A binder for this site on the DUF4878 domain-containing protein of Clostridium tyrobutyricum faced a mixed chemical problem. The surface offered a strand rich in serine and glycine, with backbone groups to pair with but little side chain to grip, flanked by charged residues and a nonpolar helical patch. All structures described here were predicted, and every judgement of binding was computed from them rather than measured.

Target sequence: MKGFDILIKNKKYILFVTIFIFTFVFTSCNKNTQNSNIDRNEIYTIVKESFLTQSGYSNEISKHMSEAVFNNINVYKVYSLNDKQYKKPVKINLDLKQKSQETKNGTTYENMIYSITIKDSQNKTISGSCDVPVKFTIQAANDTWYITNKEEPA

Starting minibinder, 72 residues: MEEKLRRRGLNAKVKKIPEGYFVLIFLSPDKVVILDVIERPGRIILVFSGPENPDDKLFRRIYRVIEKVLRE

Backbone model:
């Protein structure tokens, strides 16, 4: 199964492989009870870390989402918080709520709503967004899961 | 856009910029909030640059009003 792991590690192959894994995992993932509750709490934890981390697209995060998804949610990238015009440590207030989860043909969709308020070291509000709905597409593979897409619900 | 914002309680002046809008919101004759409104798929990003920065309640009001005006 080592060649299979190589395919999972590449973003382009992950997108292609998720279709194949989806069909294969469909027959076995119904018994993946360790992922039902842990996936929701683990999904929330990884998504929250991905929003808030200053360390960038880490190896731990890369096990659970594509770099494209990470760059579209990470507040330091999305809000350009590393810009020199901003003083010292910024303060990020994230309100992240899980709204619903659905599974169709082995693909899981996690719906969340987030609000972000960003303040500089002098407690002045410098940026943010409010009550933004987001849908994450999640594929299960082996005993793990991977966020393949992020979209804004209509 | 200025008229739609005023109808919703934000007395504003607006200038189009490449990524969205530059906005002045007049809270009173001597209090102005200055911001960029950056348009992104499925959301906006507000970037405040003036000496007057909103508290959390005003931030949410500004965001919701602008988002609603832009979606209409």
């Amino acid at each position: 199964m080592k060649g299979f792991d190589i395919l999972i590690k590449n973003k382009k192959y992950i997108l292609f492989v998720t279709i194949f894994i989806f069909t294969f995992v469909f027959t076995s993932c119904n018994k993946n009870t360790q992922n039902s509750n842990i996936d929701r709490n683990e999904i929330y934890t990884i998504v929250k870390e991905s929003f808030l981390t200053q360390s960038g697209y880490s190896n731990e995060i890369s096990k659970h989402m594509s770099e494209a998804v990470f760059n579209n949610i990470n507040v330091y990238k999305v809000y350009s918080l590393n810009d020199k015009q901003y003083k010292k440590p910024v303060k990020i207030n994230l309100d992240l709520k899980q709204k619903s989860q659905e599974t169709k043909n082995g693909t899981t969709y996690e719906n969340m709503i987030y609000s972000i308020t960003i303040k500089d070291s002098q407690n002045k509000t410098i940026s943010g967004s409010c009550d933004v709905p987001v849908k994450f597409t999640i594929q299960a593979a082996n005993d793990t899961w991977y966020i393949t897409n992020k979209e804004e619900p209509a | 856009m200025e008229e739609k914002l005023r109808r919703r309680g934000l007395n504003a002046k607006v200038k189009k910029i490449p990524e969205g809008y530059f906005v002045l919101i007049f809270l009173s004759p001597d209090k102005v909030v200055i911001l960029d409104v950056i348009e992104r798929p499925g959301r906006i990003i507000l970037v405040f640059s003036g000496p007057e920065n909103p508290d959390d309640k005003l931030f949410r009001r500004i965001y919701r009003v602008i988002e609603k005006v832009l979606r209409e």

In the starting model, binder residues 43 to 48 ran alongside the target strand spanning Ile126 to Ser129, while the binder's second helix lay over target Gly128 to Asp131. Each mutant was compared with the reference, meaning the best design up to that point.

## Mutant 1: P41S, I45M, D56E

For the P41S, I45M and D56E variant, the predicted strength of binding shrank. Binder Ser41 gained hydrogen bonds to target Asn72 and Lys150, and Met45 reached target Val78 as well as Tyr79. The longer Glu56, however, lost the salt bridge to target Lys119. That loss may have outweighed the gains, although the edits were not separated.

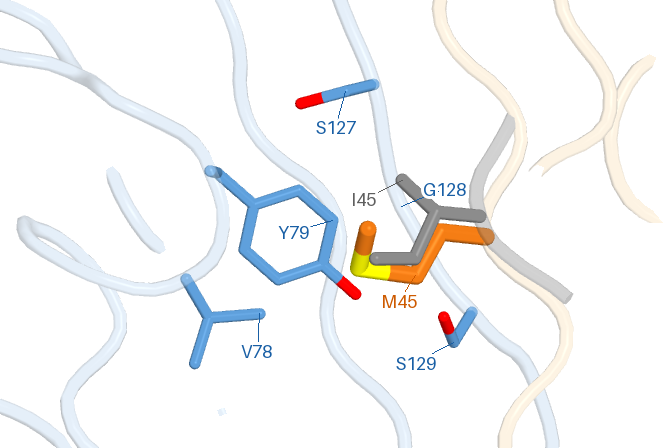
I45M near target Val78 and Tyr79, with the old side chain gray, the new one orange and target residues blue. In every panel, a dashed line is a polar contact in that particular model; a bond that most other predictions lack is treated as absent in the text.

## Mutant 2: F59N, R60E, Y63H

The edits modelled here were F59N, R60E and Y63H, and they appeared to impair binding severely. The original helix residues had covered target Gly128, Ser129 and Cys130, whereas the mutant could not be placed reliably. Reduced aromatic surface and a new negative charge near target Asp131 were both plausible causes.

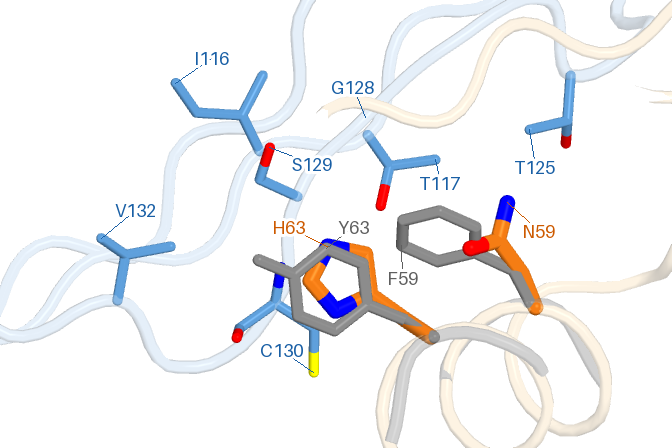
Y63H and F59N laid onto the reference pose, near target Gly128, Ser129 and Cys130.

## Mutant 3: F48W

With F48W, predicted affinity was lowered relative to the reference. This binder loop residue kept its backbone hydrogen bond with target Ile126 and extended its packing from target Thr125 onto Ile126. The contacts did not explain why the larger ring fared worse.

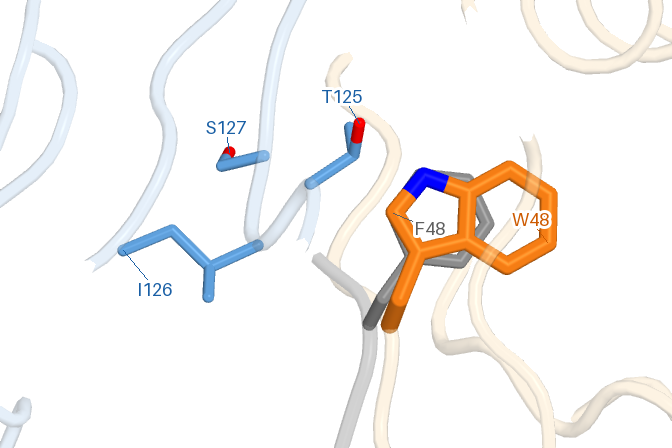
F48W beside target Thr125, Ile126 and Ser127.

## Mutant 4: L46F

The L46F edit seemed to do little to modelled binding. Like leucine, phenylalanine in this loop bonded to target Ser127 and Gly128 through its main chain, suggesting that one bulky nonpolar side chain could stand in for another. The edit was not retained.

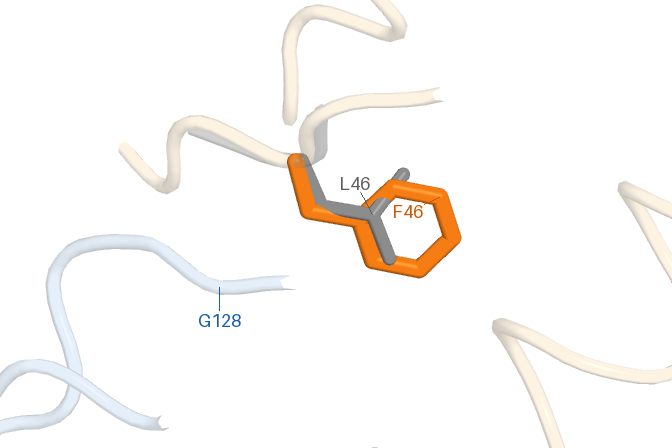
L46F beside target Gly128.

## Mutant 5: L46E

According to the model, L46E probably lowered affinity sharply, and no dependable binding arrangement emerged. Although binder Leu46 had bonded to target Ser127 and Gly128 through its backbone, its side chain evidently mattered. A carboxylate, costly to remove from water, may have unsettled the paired segment.

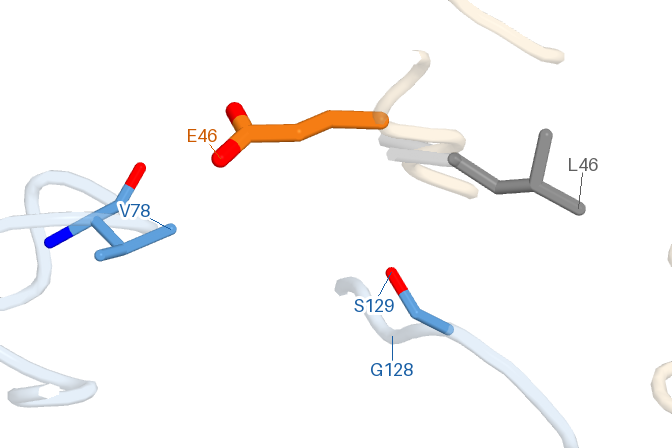
L46E laid onto the reference pose, near target Val78, Gly128 and Ser129.

## Mutant 6: R43K, Y63K, R64L

For the R43K, Y63K and R64L variant, computed binding strength fell steeply, leaving the complex uncertain. In the reference, Arg43 on the binder strand hydrogen-bonded to target Tyr114, while on the helix Tyr63 covered target Ser129 and Cys130 and Arg64 paired with target Asp131. Lysine could reproduce neither a branched guanidinium nor a flat ring, but no single edit could be blamed.

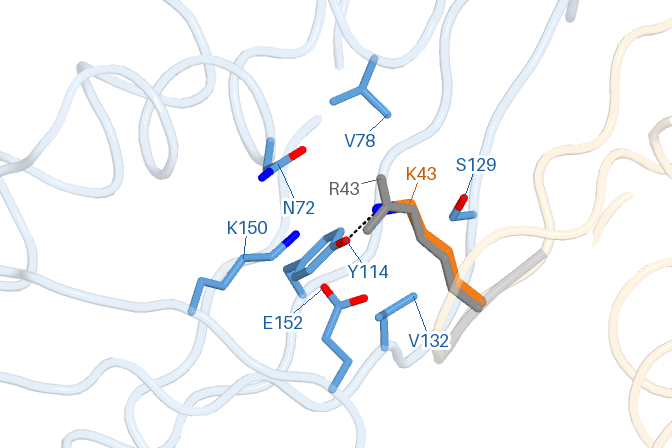
R43K among target Asn72, Tyr114, Val132 and Lys150.

## Mutant 7: V47I, D56Y, F59M

Modelled together, V47I, D56Y and F59M appeared to weaken binding greatly and gave no trustworthy pose. Binder Val47 had only grazed the target from its loop. The helix edits removed the charge that paired with target Lys119 and the ring that covered target Gly128 and Ser129, making them the likelier, though unproven, causes.

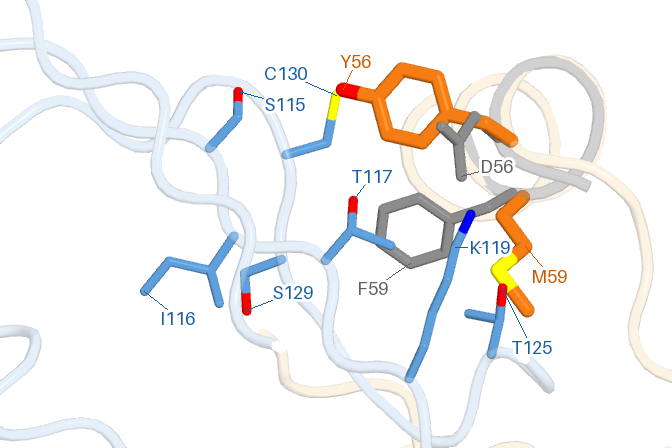
F59M and D56Y laid onto the reference pose, near target Lys119, Ser129 and Cys130.

## Mutant 8: G42I, I44V, F48Y

The next mutant combined G42I, I44V and F48Y. Relative to the reference, its expected affinity was much lower and its placement unresolved. Binder Gly42 had skimmed target Val132 and Glu152, Ile44 had made a backbone hydrogen bond to target Ser129, and Phe48 had rested on target Thr125. Replacing glycine may have strained its loop, but the shorter strand residue or the added hydroxyl could also have contributed.

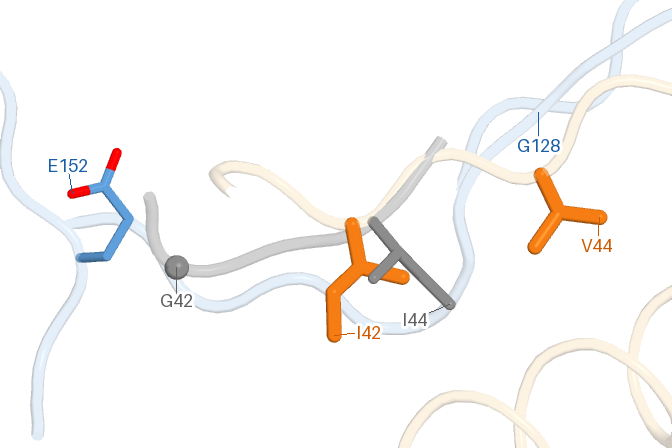
I44V and G42I laid onto the reference pose, near target Gly128 and Glu152.

## Mutant 9: R64V

The R64V edit seemed to make little difference to predicted binding. Valine gave up the salt bridge from this helix position to target Asp131, but binder Arg60, one turn away, formed its own, and binder Phe59 gained contact with target Cys130. These adjustments probably compensated. The starting design remained the reference.

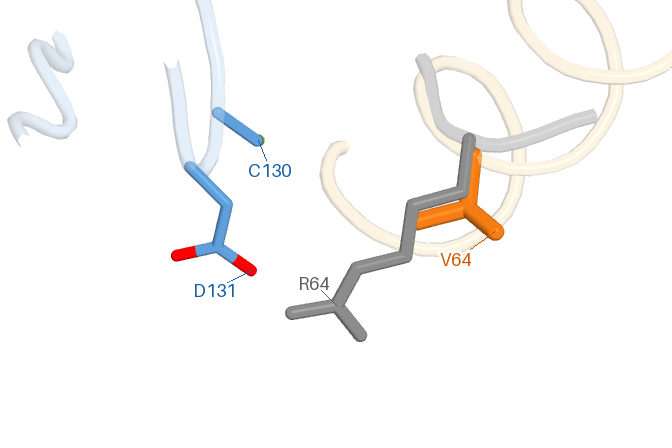
R64V near target Cys130 and Asp131.

## Mutant 10: V47P, P54V, R64K

Per the model, V47P, P54V and R64K together probably boosted affinity by a large margin. Binder Lys64 preserved the salt bridge to target Asp131 and also packed against it. In the binder loop, Pro47 still only brushed the target, and Val54 kept the backbone hydrogen bond to target Thr125.

Elsewhere, binder Arg43 and Gly50 gained hydrogen bonds to target Asn72 and Lys124, respectively, and Phe59 reached target Cys130, while Leu46 lost its bond to target Ser127. Because proline restricts the backbone, adding one and removing another may have fitted the loop more closely to the target, although no edit could be credited alone. All three were carried forward in the new reference.

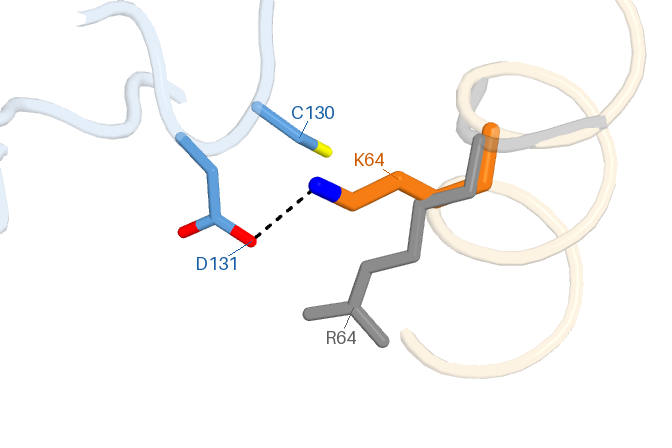
R64K beside target Cys130 and Asp131.

## Mutant 11: L46R

For the L46R variant, modelled binding weakened. Binder Arg46 leaned on target Ser127, the backbone pairing with target Gly128 disappeared, and the binder shifted. New contacts formed nearby, but binder Arg43 lost its hydrogen bonds to target Asn72 and Tyr114. Leucine may therefore have helped keep the whole segment aligned.

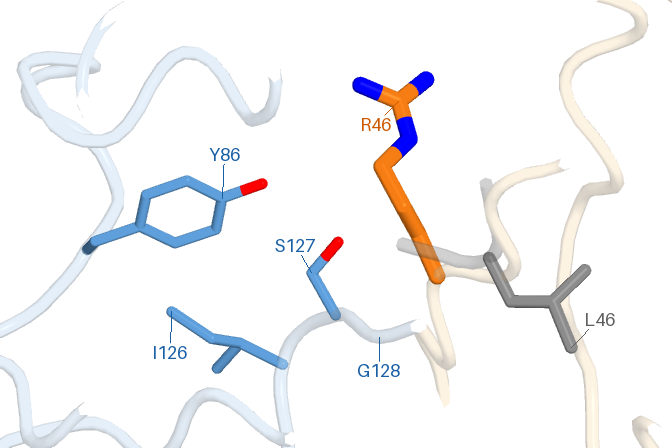
L46R near target Tyr86, Ser127 and Gly128.

## Mutant 12: Y63V

The edit modelled in this case was Y63V, and it appeared to impair binding profoundly, with no convincing complex. The binder's tyrosine had lain across target Ser129 and Cys130. Valine was probably too short to cover that surface, and its branched side chain is also less suited to a helix.

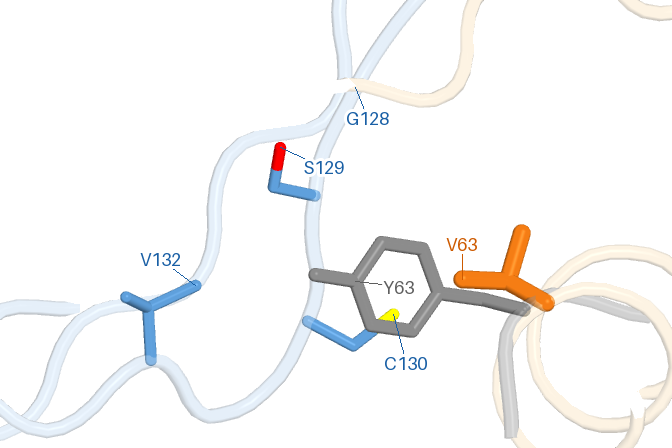
Y63V laid onto the reference pose, near target Ser129, Cys130 and Val132.

## Mutant 13: D56F

With D56F, computed affinity dropped below that of the reference. The binder helix lost its salt bridge to target Lys119, and the new ring made only glancing contact with target Thr117. This isolated edit supported the inference that the charge pair was worth more here than nonpolar bulk.

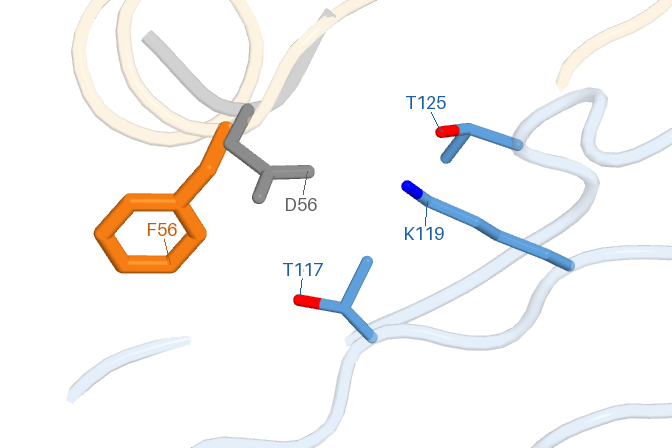
D56F near target Thr117, Lys119 and Thr125.

## Mutant 14: L46Q

The L46Q edit seemed to hurt predicted binding badly. Binder Leu46 had paired with the backbone of target Gly128, but the mutant had no reliable position on the target. Since glutamine is neutral, charge alone could not explain the losses at this site. A preference for nonpolar character fitted all the substitutions, with arginine's long hydrocarbon stem perhaps limiting its penalty.

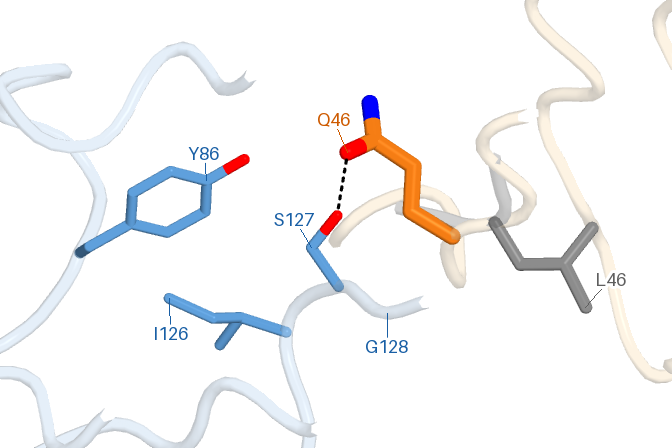
L46Q laid onto the reference pose, near target Ile126, Ser127 and Gly128.

## Mutant 15: N53D

In the model, N53D probably did not alter affinity appreciably. Aspartate, similar in shape to asparagine, preserved this loop residue's packing against target Lys124 and its hydrogen bond to the backbone of target Thr125. The added charge brought no evident benefit, and the reference kept Asn53.

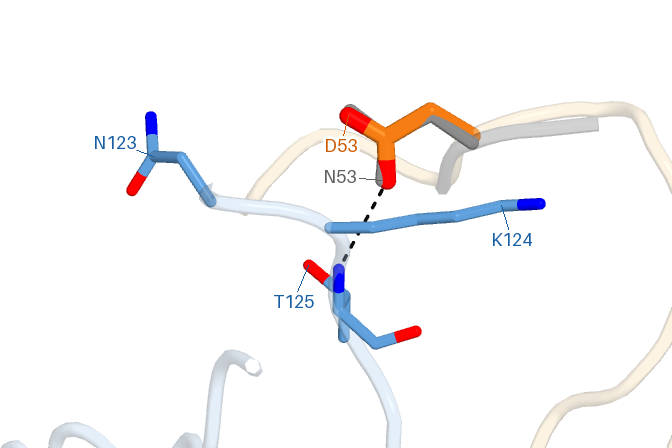
N53D beside target Asn123, Lys124 and Thr125.

## Mutant 16: F48M, D56N, R60M

For the F48M, D56N and R60M variant, the expected strength of binding shrank greatly. Binder Met48 held on to target Ile126 but not Thr125. Asn56 reduced the salt bridge with target Lys119 to a hydrogen bond, and Met60 still touched target Cys130 but could not pair with Asp131. Binder Leu46 also lost its backbone bond to target Gly128. Removing a ring and neutralizing both charges may jointly have loosened the interface.

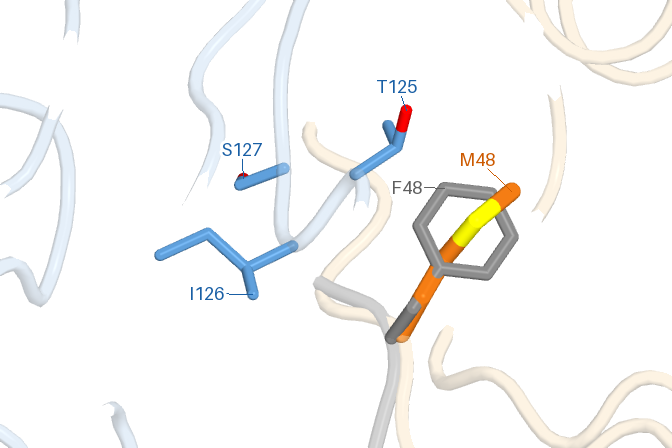
F48M beside target Thr125, Ile126 and Ser127.

## Mutant 17: P41A

When P41A was modelled, it appeared to enhance binding. Proline in this binder loop had scarcely reached target Glu152, whereas alanine settled against target Asn72 and Val78 and made a backbone hydrogen bond to target Lys150. Binder Arg40 gained a bond to the backbone of target Val78, and Arg43 gained packing against target Tyr79 and Tyr114 while losing its bond to the Asn72 side chain. Removing the proline ring plausibly let the loop approach the helical patch, and the edit was kept.

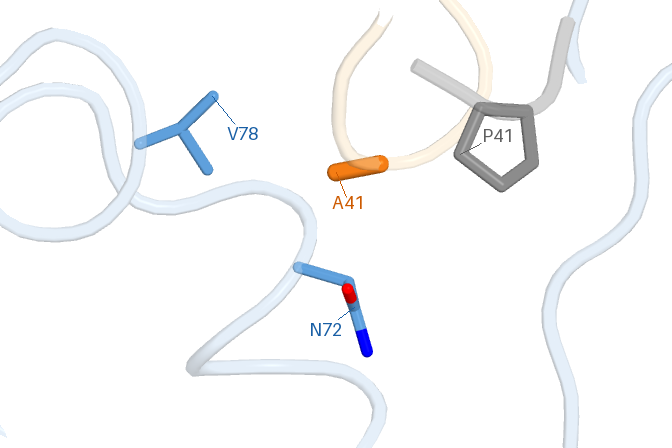
P41A near target Asn72 and Val78, with the old binder laid onto the new pose.

## The resulting design

The best design overall carried P41A, V47P, P54V and R64K. It was predicted to bind far better than the start, through a confidently modelled interface.

Final sequence: MEEKLRRRGLNAKVKKIPEGYFVLIFLSPDKVVILDVIERAGRIILPFSGPENVDDKLFRRIYKVIEKVLRE

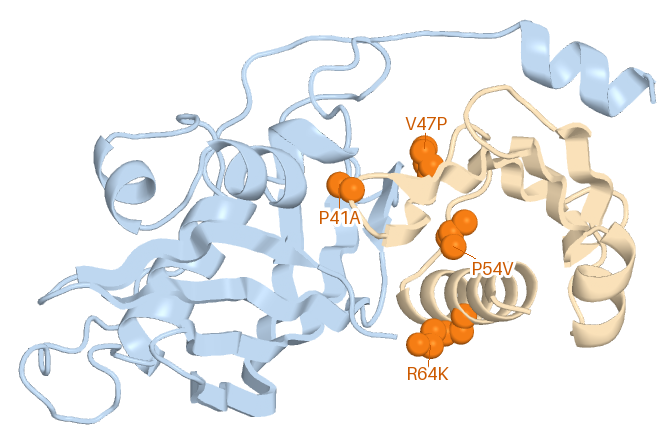
The final complex, with the target pale blue, the binder pale orange and side chains that differ from the start as orange spheres.

The predictions favored a binder whose backbone at positions 44, 46 and 48 hydrogen-bonded along the target strand, with leucine or phenylalanine at 46 and phenylalanine rather than tryptophan at 48. A small Ala41, together with Arg40, Arg43 and Ile45, met the target's helical patch, while Pro47, Val54 and Lys64 were favored as a set. On the binder helix, Tyr63 covered target Ser129 and Cys130 alongside Phe59, whose own contribution was never isolated. The preferred charges were Asp56 opposite target Lys119 and, apparently, a basic residue at 60 or 64 opposite target Asp131. The predictions argued against polar or charged side chains at binder position 46, nonpolar bulk at 56, and trading the ring at 63 for a short, branched side chain.